# Substitutions in a minibinder against YbgC

The target was the bacterial acyl-CoA thioester hydrolase YbgC.

Target sequence: MAEPRVFEHPVTVGPRDIDRMGHVNNVVYLRYAQDAAVAHWKAVVTGELAEALLWVARRHEIDYLKPALPGDELVARTWVGMADGATFERFVEILRPSDDRLLTKVRTLWVAVDPRSHRPRRIPEAMVRLFEEWSGSGVADGGDGG

Starting minibinder sequence: MELIIYDEEGDELRITSDYDPEEETYRVIFDGTKPFKDVDELLEFLEENGVSLTYEDLKKGEIIYKKQ

Co-folded model of the target and the binder:
């Protein structure tokens, strides 16, 4: 079986991202994770389906393993997890390719909301299938005949 | 460590942090009832409430908070 595809997004550490101690501000890692998630979303979901929903974060879990330093060139790797009702699970890892180090792991629970009412709404199954098809994670083999 | 902040509408932001000294890693969780459309709104809310989550503060097991 082929491994599921993972979306990669470049991360550029800017001077405004650095705290008073010379490290990337901890909450700024969430912005890097969000940027990767948005880029992945845009690569997978288009048209009316993309416009049917807005998203808010209900929960961010962040594991800080090693700090990034000024001038680091980083990559965010991202994939989706379980969709349950209005909630869609998102994973991001932030890596430094120069020494092959994992710096940060992020899990976010995104909640789909109706653009007009701003109330939670169920994620369409069609959307979940688009992410499964993009990654190859739902291993449906259409030729098995039984 | 845990910090809970309420906005004017009574919605909650909860911030939890733990440090693992053996792995030299920390875990931070943001949750509660307050929705944020993006991280910039979260950062603005933290700043308005005087919350600081620097690497060094988390390493000491601290979340800096000054009520405004």
């Amino acid at each position: 079986m082929a491994e599921p595809r993972v979306f990669e997004h470049p991360v550029t550490v800017g001077p405004r991202d650095i705290d008073r101690m010379g490290h990337v501000n901890n909450v700024v890692y969430l912005r890097y994770a969000q940027d990767a998630a948005v880029a992945h979303w845009k690569a997978v979901v288009t048209g009316e389906l993309a416009e049917a929903l807005l998203w808010v974060a209900r929960r961010h879990e962040i594991d800080y393993l090693k700090p990034a330093l000024p001038g680091d060139e980083l990559v965010a790797r991202t994939w989706v997890g379980m969709a349950d009702g209005a909630t869609f699970e998102r994973f991001v890892e932030i890596l430094r390719p120069s020494d092959d180090r994992l710096l940060t792991k992020v899990r976010t629970l995104w909640v789909a909301v109706d653009p007009r009412s701003h109330r939670p709404r169920r994620i369409p199954e069609a959307m979940v299938r688009l992410f499964e098809e993009w990654s190859g994670s739902g291993v449906a083999d259409g030729g098995d005949g039984g | 460590m845990e910090l809970i902040i309420y906005d004017e509408e009574g919605d909650e932001l909860r911030i939890t942090s733990d440090y693992d000294p053996e792995e030299e890693t920390y875990r931070v969780i943001f949750d509660g009832t307050k929705p944020f459309k993006d991280v910039d709104e979260l950062l603005e809310f933290l700043e308005e409430n005087g919350v600081s989550l620097t690497y060094e503060d988390l390493k000491k097991g601290e979340i800096i908070y000054k009520k405004q």

All structures and binding outcomes here are computed predictions, with no experimental measurements behind them.

## The binder's third strand and adjoining helices

Step 1 combined G32D, in a binder loop, with L42W, in its first helix. G32 had grazed target R58, and L42 had lightly touched target L30 and H60. As a result of the pair, predicted affinity decreased sharply, and the starting design remained the baseline. D32 formed a backbone hydrogen bond with R58 and W42 brushed target V27 and L30, but binder F36 lost its backbone hydrogen bond to target A57. Replacing a flexible glycine or adding a bulky ring may have displaced the loop.

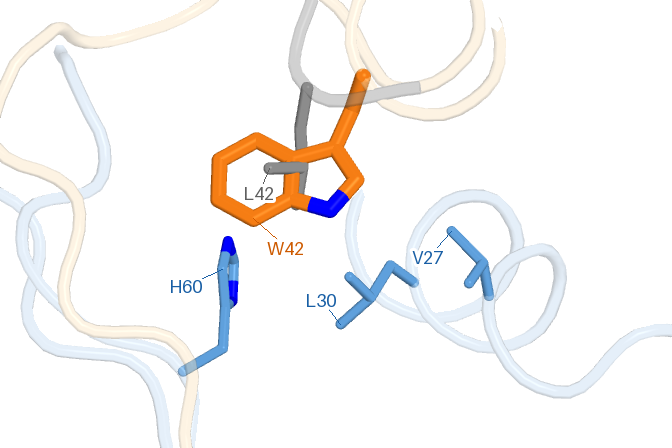
L42W beside target V27, L30 and H60, with the old side chain in gray, the new one in orange and target residues in blue. Each close-up shows one of several predicted models, with close polar atoms joined by dashes; the discussion ignores those that don't recur across predictions.

Step 2 made Y26A in the binder's third strand, where the tyrosine had rested against target Y64 and shared a backbone hydrogen bond with it. The variant outperformed the baseline in predicted binding and was carried forward. A26 kept both interactions, although binder R27 and Y55 lost their packing against target E61 and P67, respectively. Strand pairing evidently did not need the ring, and alanine may have fitted more easily beside Y64.

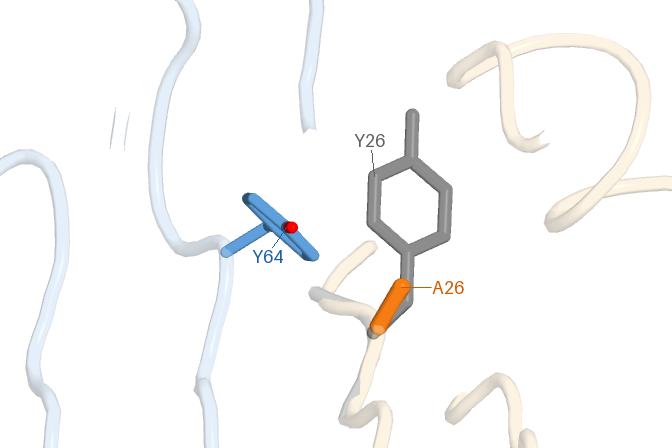
Y26A beside target Y64.

Step 3 introduced F30W in the same strand. The phenylalanine had nestled among target L30, H60 and I62, with a backbone hydrogen bond to H60. With F30W, the binder was expected to bind far less tightly, and the substitution was dropped. Tryptophan retained those contacts and also reached target V27, so no lost contact explained the result. The larger indole may have crowded a site better suited to a phenyl ring.

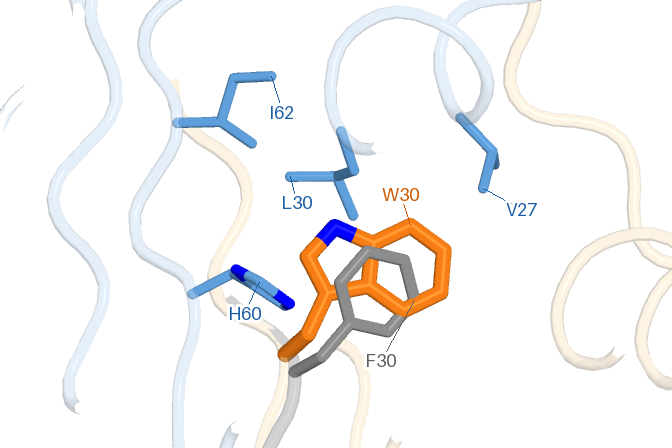
F30W among target V27, L30, H60 and I62.

Step 4 paired L43M in the binder's first helix with Y55W in its second. L43 had lain against target V27, while Y55 had only skimmed target N26. Together, the substitutions improved predicted binding, and both joined Y26A in the baseline. M43 stayed against V27, and W55 settled against target Y64. A broader aromatic contact or the flexibility of methionine could have helped, but neither substitution was tested alone.

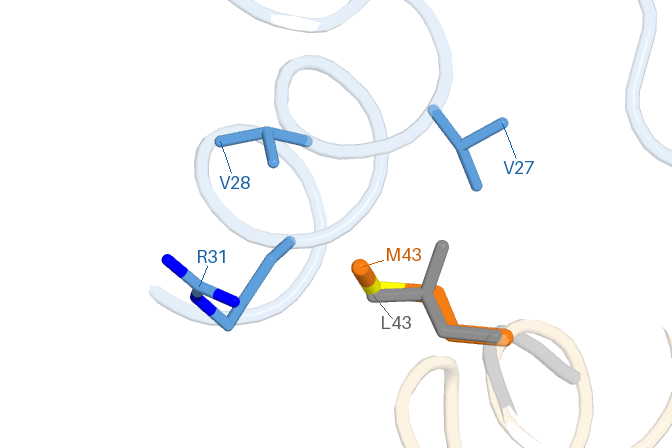
L43M with target V27, V28 and R31.

## The interface margins and the surface around target V27 and Y64

Step 5 placed I64E in a binder loop, where isoleucine had made no lasting contact with the target. Here the substitution kept predicted binding steady and was not retained. Glutamate found no stable partner either, suggesting that this position lay outside the working interface.

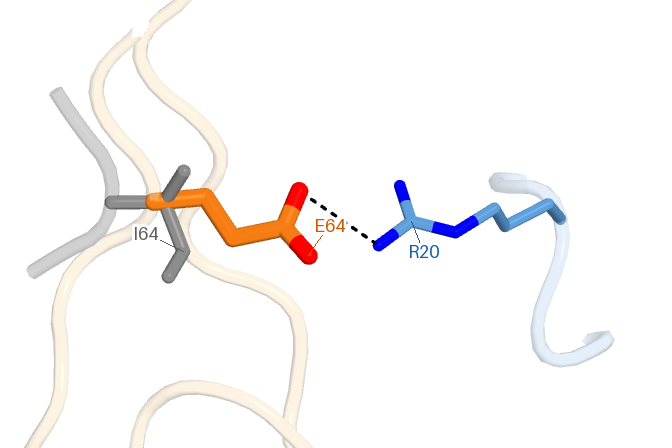
Binder I64E shown with target R20.

Step 6 combined D31E in the binder's third strand with L58T in its second helix. D31 had lain against target R59 in a salt bridge, and L58 had leaned on target Y64. Modelled affinity decreased as a result, and the baseline stood. E31 preserved the bridge, while T58 exchanged the Y64 contact for a hydrogen bond to target N26. Packing also shifted elsewhere, with binder P35 leaving target V56 and binder L53 meeting target V27. The polar bond may have been poor compensation for lost hydrophobic contact, though this step alone could not separate the substitutions.

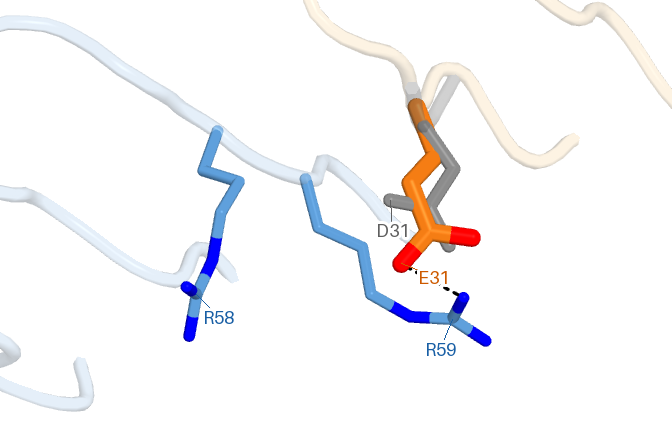
D31E beside target R58 and R59.

Step 7 introduced A26L in the binder's third strand and L46N in its first helix. A26 had paired with target Y64, and L46 had contacted target V27. The pair underperformed the baseline in predicted binding by a wide margin and was discarded. L26 kept the Y64 interactions, but N46 had no persistent partner, binder R27 lost its packing against target D63, and the binder shifted on the target. Placing a polar amide at a hydrophobic contact was a plausible cause, although A26L may have contributed.

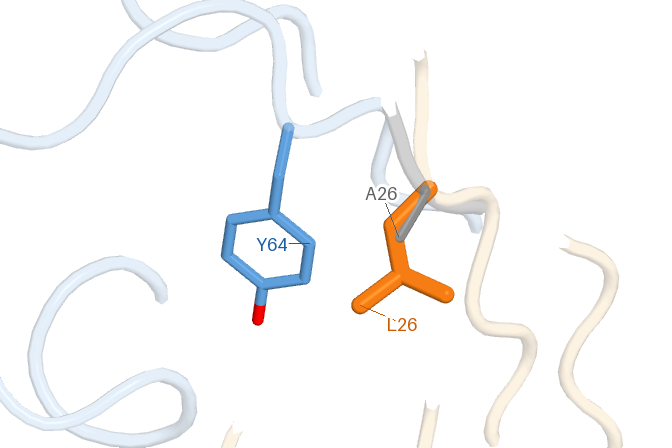
A26L beside target Y64.

Step 8 paired A26L with M43V, replacing the binder's alanine beside target Y64 and its methionine against target V27. With these substitutions, the binder was expected to bind less tightly, and neither was kept. Both new residues held their partners, but binder L46 lost its packing against V27, as did binder R27 against target D63. The short, branched valine may have changed how the helix sat. The loss at D63 appeared in both A26L variants, so the leucine may also have disturbed the strand.

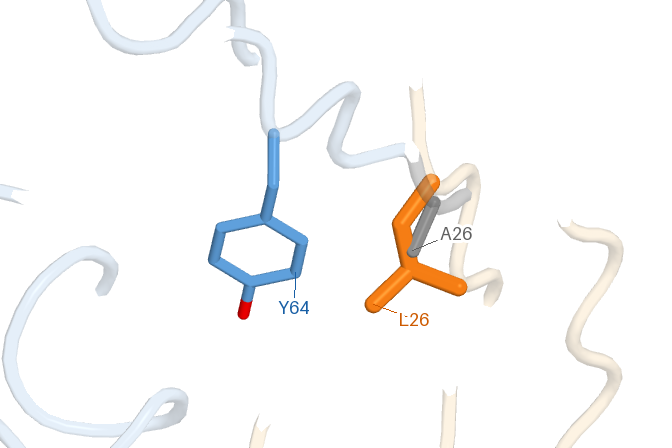
A26L shown with target Y64.

## Charged binder residues around the interface

Step 9 tested D31E alone, at the binder aspartate that bridged to target R59. Introduced into the baseline, it was a neutral change for predicted binding and was not adopted. The longer glutamate kept both the packing and the salt bridge. This pointed to L58T as the likelier source of the loss in step 6.

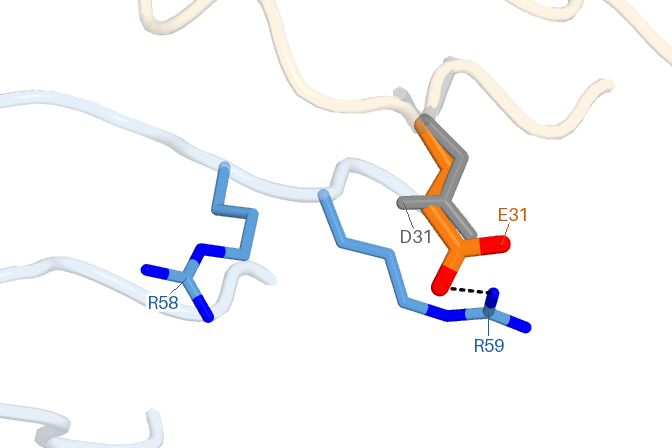
D31E with target R58 and R59.

Step 10 made K59M in the binder's second helix, where lysine had lacked a regular target partner. Here the substitution left computed binding level, and the baseline was unchanged. M59 brushed target Y64. Binder R27, W55 and L58 gained packing against target E61, K66 and N26, respectively, while binder A26 lost its packing against Y64. These rearrangements apparently offset one another or mattered little.

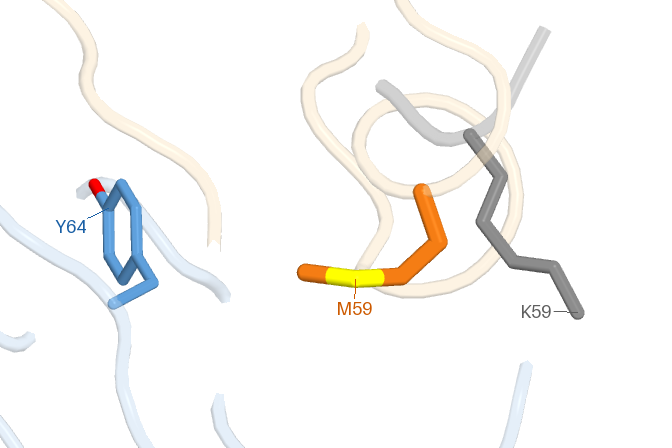
K59M beside target Y64.

Step 11 introduced D40E in the binder's first helix, where the baseline aspartate had only glancing contact with target R31. Predicted affinity held after the substitution, which was not carried forward. E40 formed a hydrogen bond with target Q34. Such bonds compete with water, which may explain why this one brought no clear benefit.

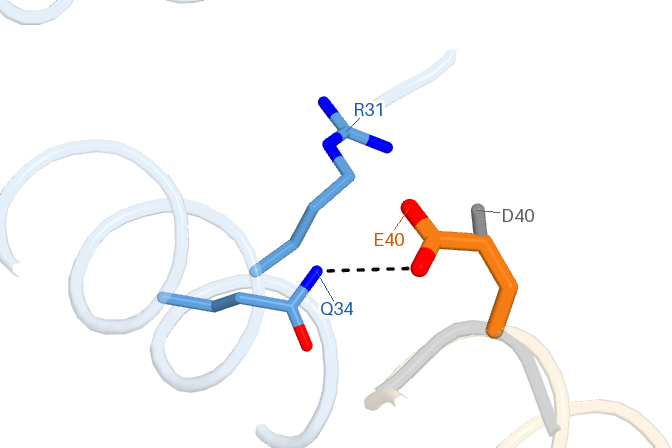
D40E with target R31 and Q34.

Step 12 made D31A, removing the binder carboxylate that had paired with target R59. The variant roughly matched the baseline in predicted binding and was set aside. Alanine lost the salt bridge and only grazed target R58 and R59. Because aspartate, glutamate and alanine fared alike, the bridge probably contributed little overall.

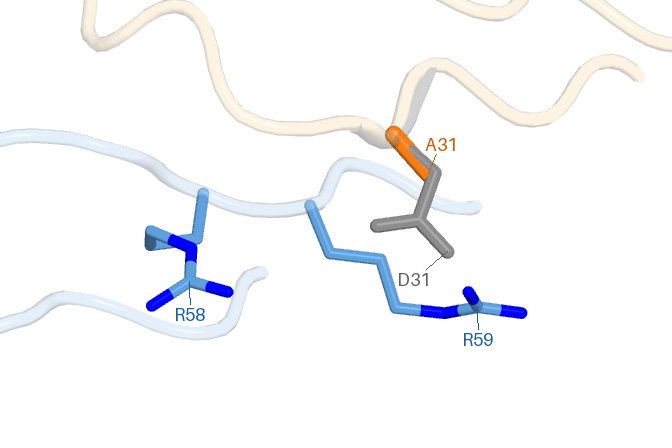
D31A beside target R58 and R59.

Step 13 placed D38L in the loop before the binder's first helix, where aspartate had lightly touched target Q34. With D38L, the binder was expected to bind about as tightly, and the baseline stood. Leucine made similarly faint contact with Q34, suggesting that it found little surface against which to bury itself.

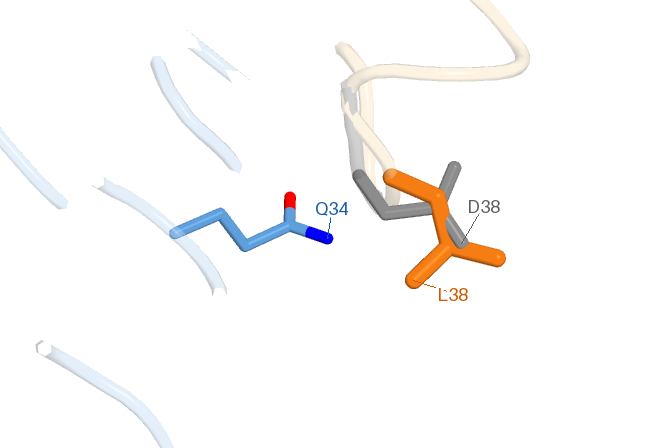
D38L beside target Q34.

## The strand and helix flanking target Y64

Step 14 introduced A26E, at the binder alanine that both touched target Y64 and bonded to its backbone. The substitution was a setback for predicted binding and was dropped. E26 kept the hydrogen bond but lost the packing. Binder R27 lost its salt bridge to target E61, and binder R14 came near the like-charged target R59, although binder W55 gained contact with target K66. A carboxylate probably suited the aromatic neighbor poorly and unsettled charge pairing along the strand.

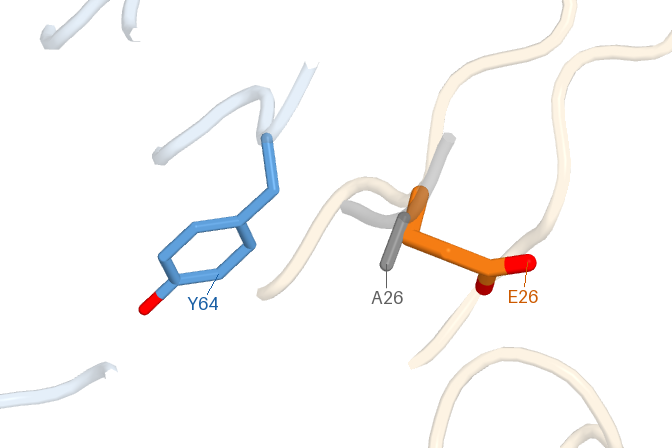
A26E beside target Y64.

Step 15 combined A26I with K37Q in a binder loop. A26 had rested on target Y64, and K37 had skimmed target W55, V56 and W110. Here the pair kept modelled binding steady and was not retained. I26 preserved both Y64 interactions, while Q37 kept the faint contacts and added others with target Q34 and L54. Unless the substitutions cancelled each other, position 26 could accept some larger nonpolar residues, so size alone did not explain its preferences.

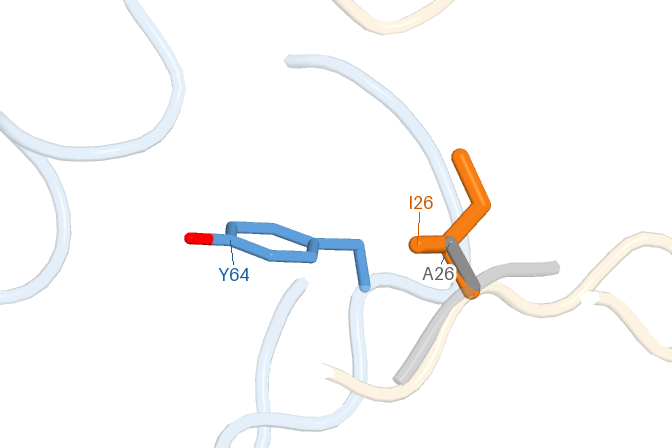
A26I beside target Y64.

Step 16 paired D31E with L58E, changing the binder residues that had bridged to target R59 and leaned on target Y64. As a result, predicted affinity decreased, and the pair was discarded. E31 kept its bridge, but E58 made no lasting target contact. New packing elsewhere, including binder I63 against Y64, did not compensate. Since D31E alone was neutral, the likely cause was the loss of leucine's hydrophobic contact, as in step 6.

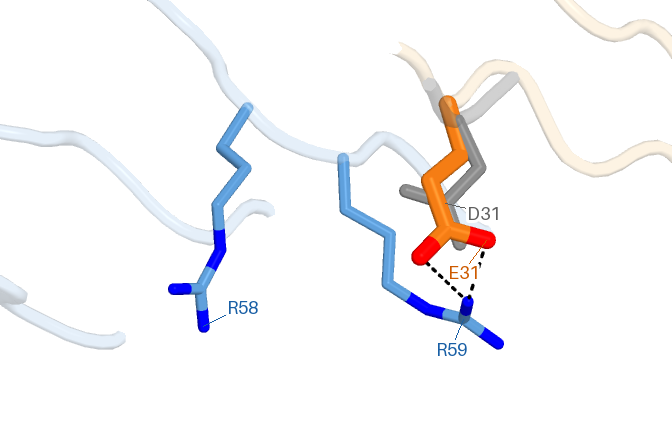
D31E shown with target R58 and R59.

## The whole interface

The best design overall came from step 4. It carried Y26A, L43M and Y55W, had a confidently modelled interface, and was predicted to bind better than the starting design.

Final sequence: MELIIYDEEGDELRITSDYDPEEETARVIFDGTKPFKDVDELMEFLEENGVSLTWEDLKKGEIIYKKQ

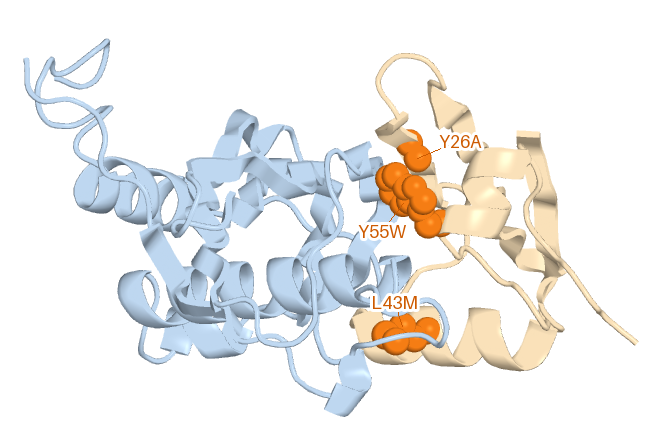
The final complex, with the target in pale blue, the binder in pale orange and the side chains that differ from the start as orange spheres.

The predictions favored a binder that paired with the target's strand edge, with backbone hydrogen bonds from binder positions 26, 28, 30 and 36 to target Y64, I62, H60 and A57. At binder position 26, alanine was preferred to tyrosine or glutamate. Isoleucine appeared tolerable and leucine doubtful, though both were tested only alongside other substitutions. Position 30 strongly favored phenylalanine over tryptophan.

Around that strand, the predictions favored hydrophobic cover, with binder M43 and L46 against target V27 and binder V28, W55 and L58 against target Y64. M43 and W55 were supported only as a pair. Binder R27 supplied salt bridges to target E61 and D63 but was never varied, while substitutions at binder positions 31, 38, 40, 59 and 64 made little difference. The predictions argued against polar or charged replacements for L58, and against the combinations G32D with L42W, A26L with L46N, and A26L with M43V. Overall, they favored preserving backbone pairing and well-fitted nonpolar contacts over adding polar bonds at the margins.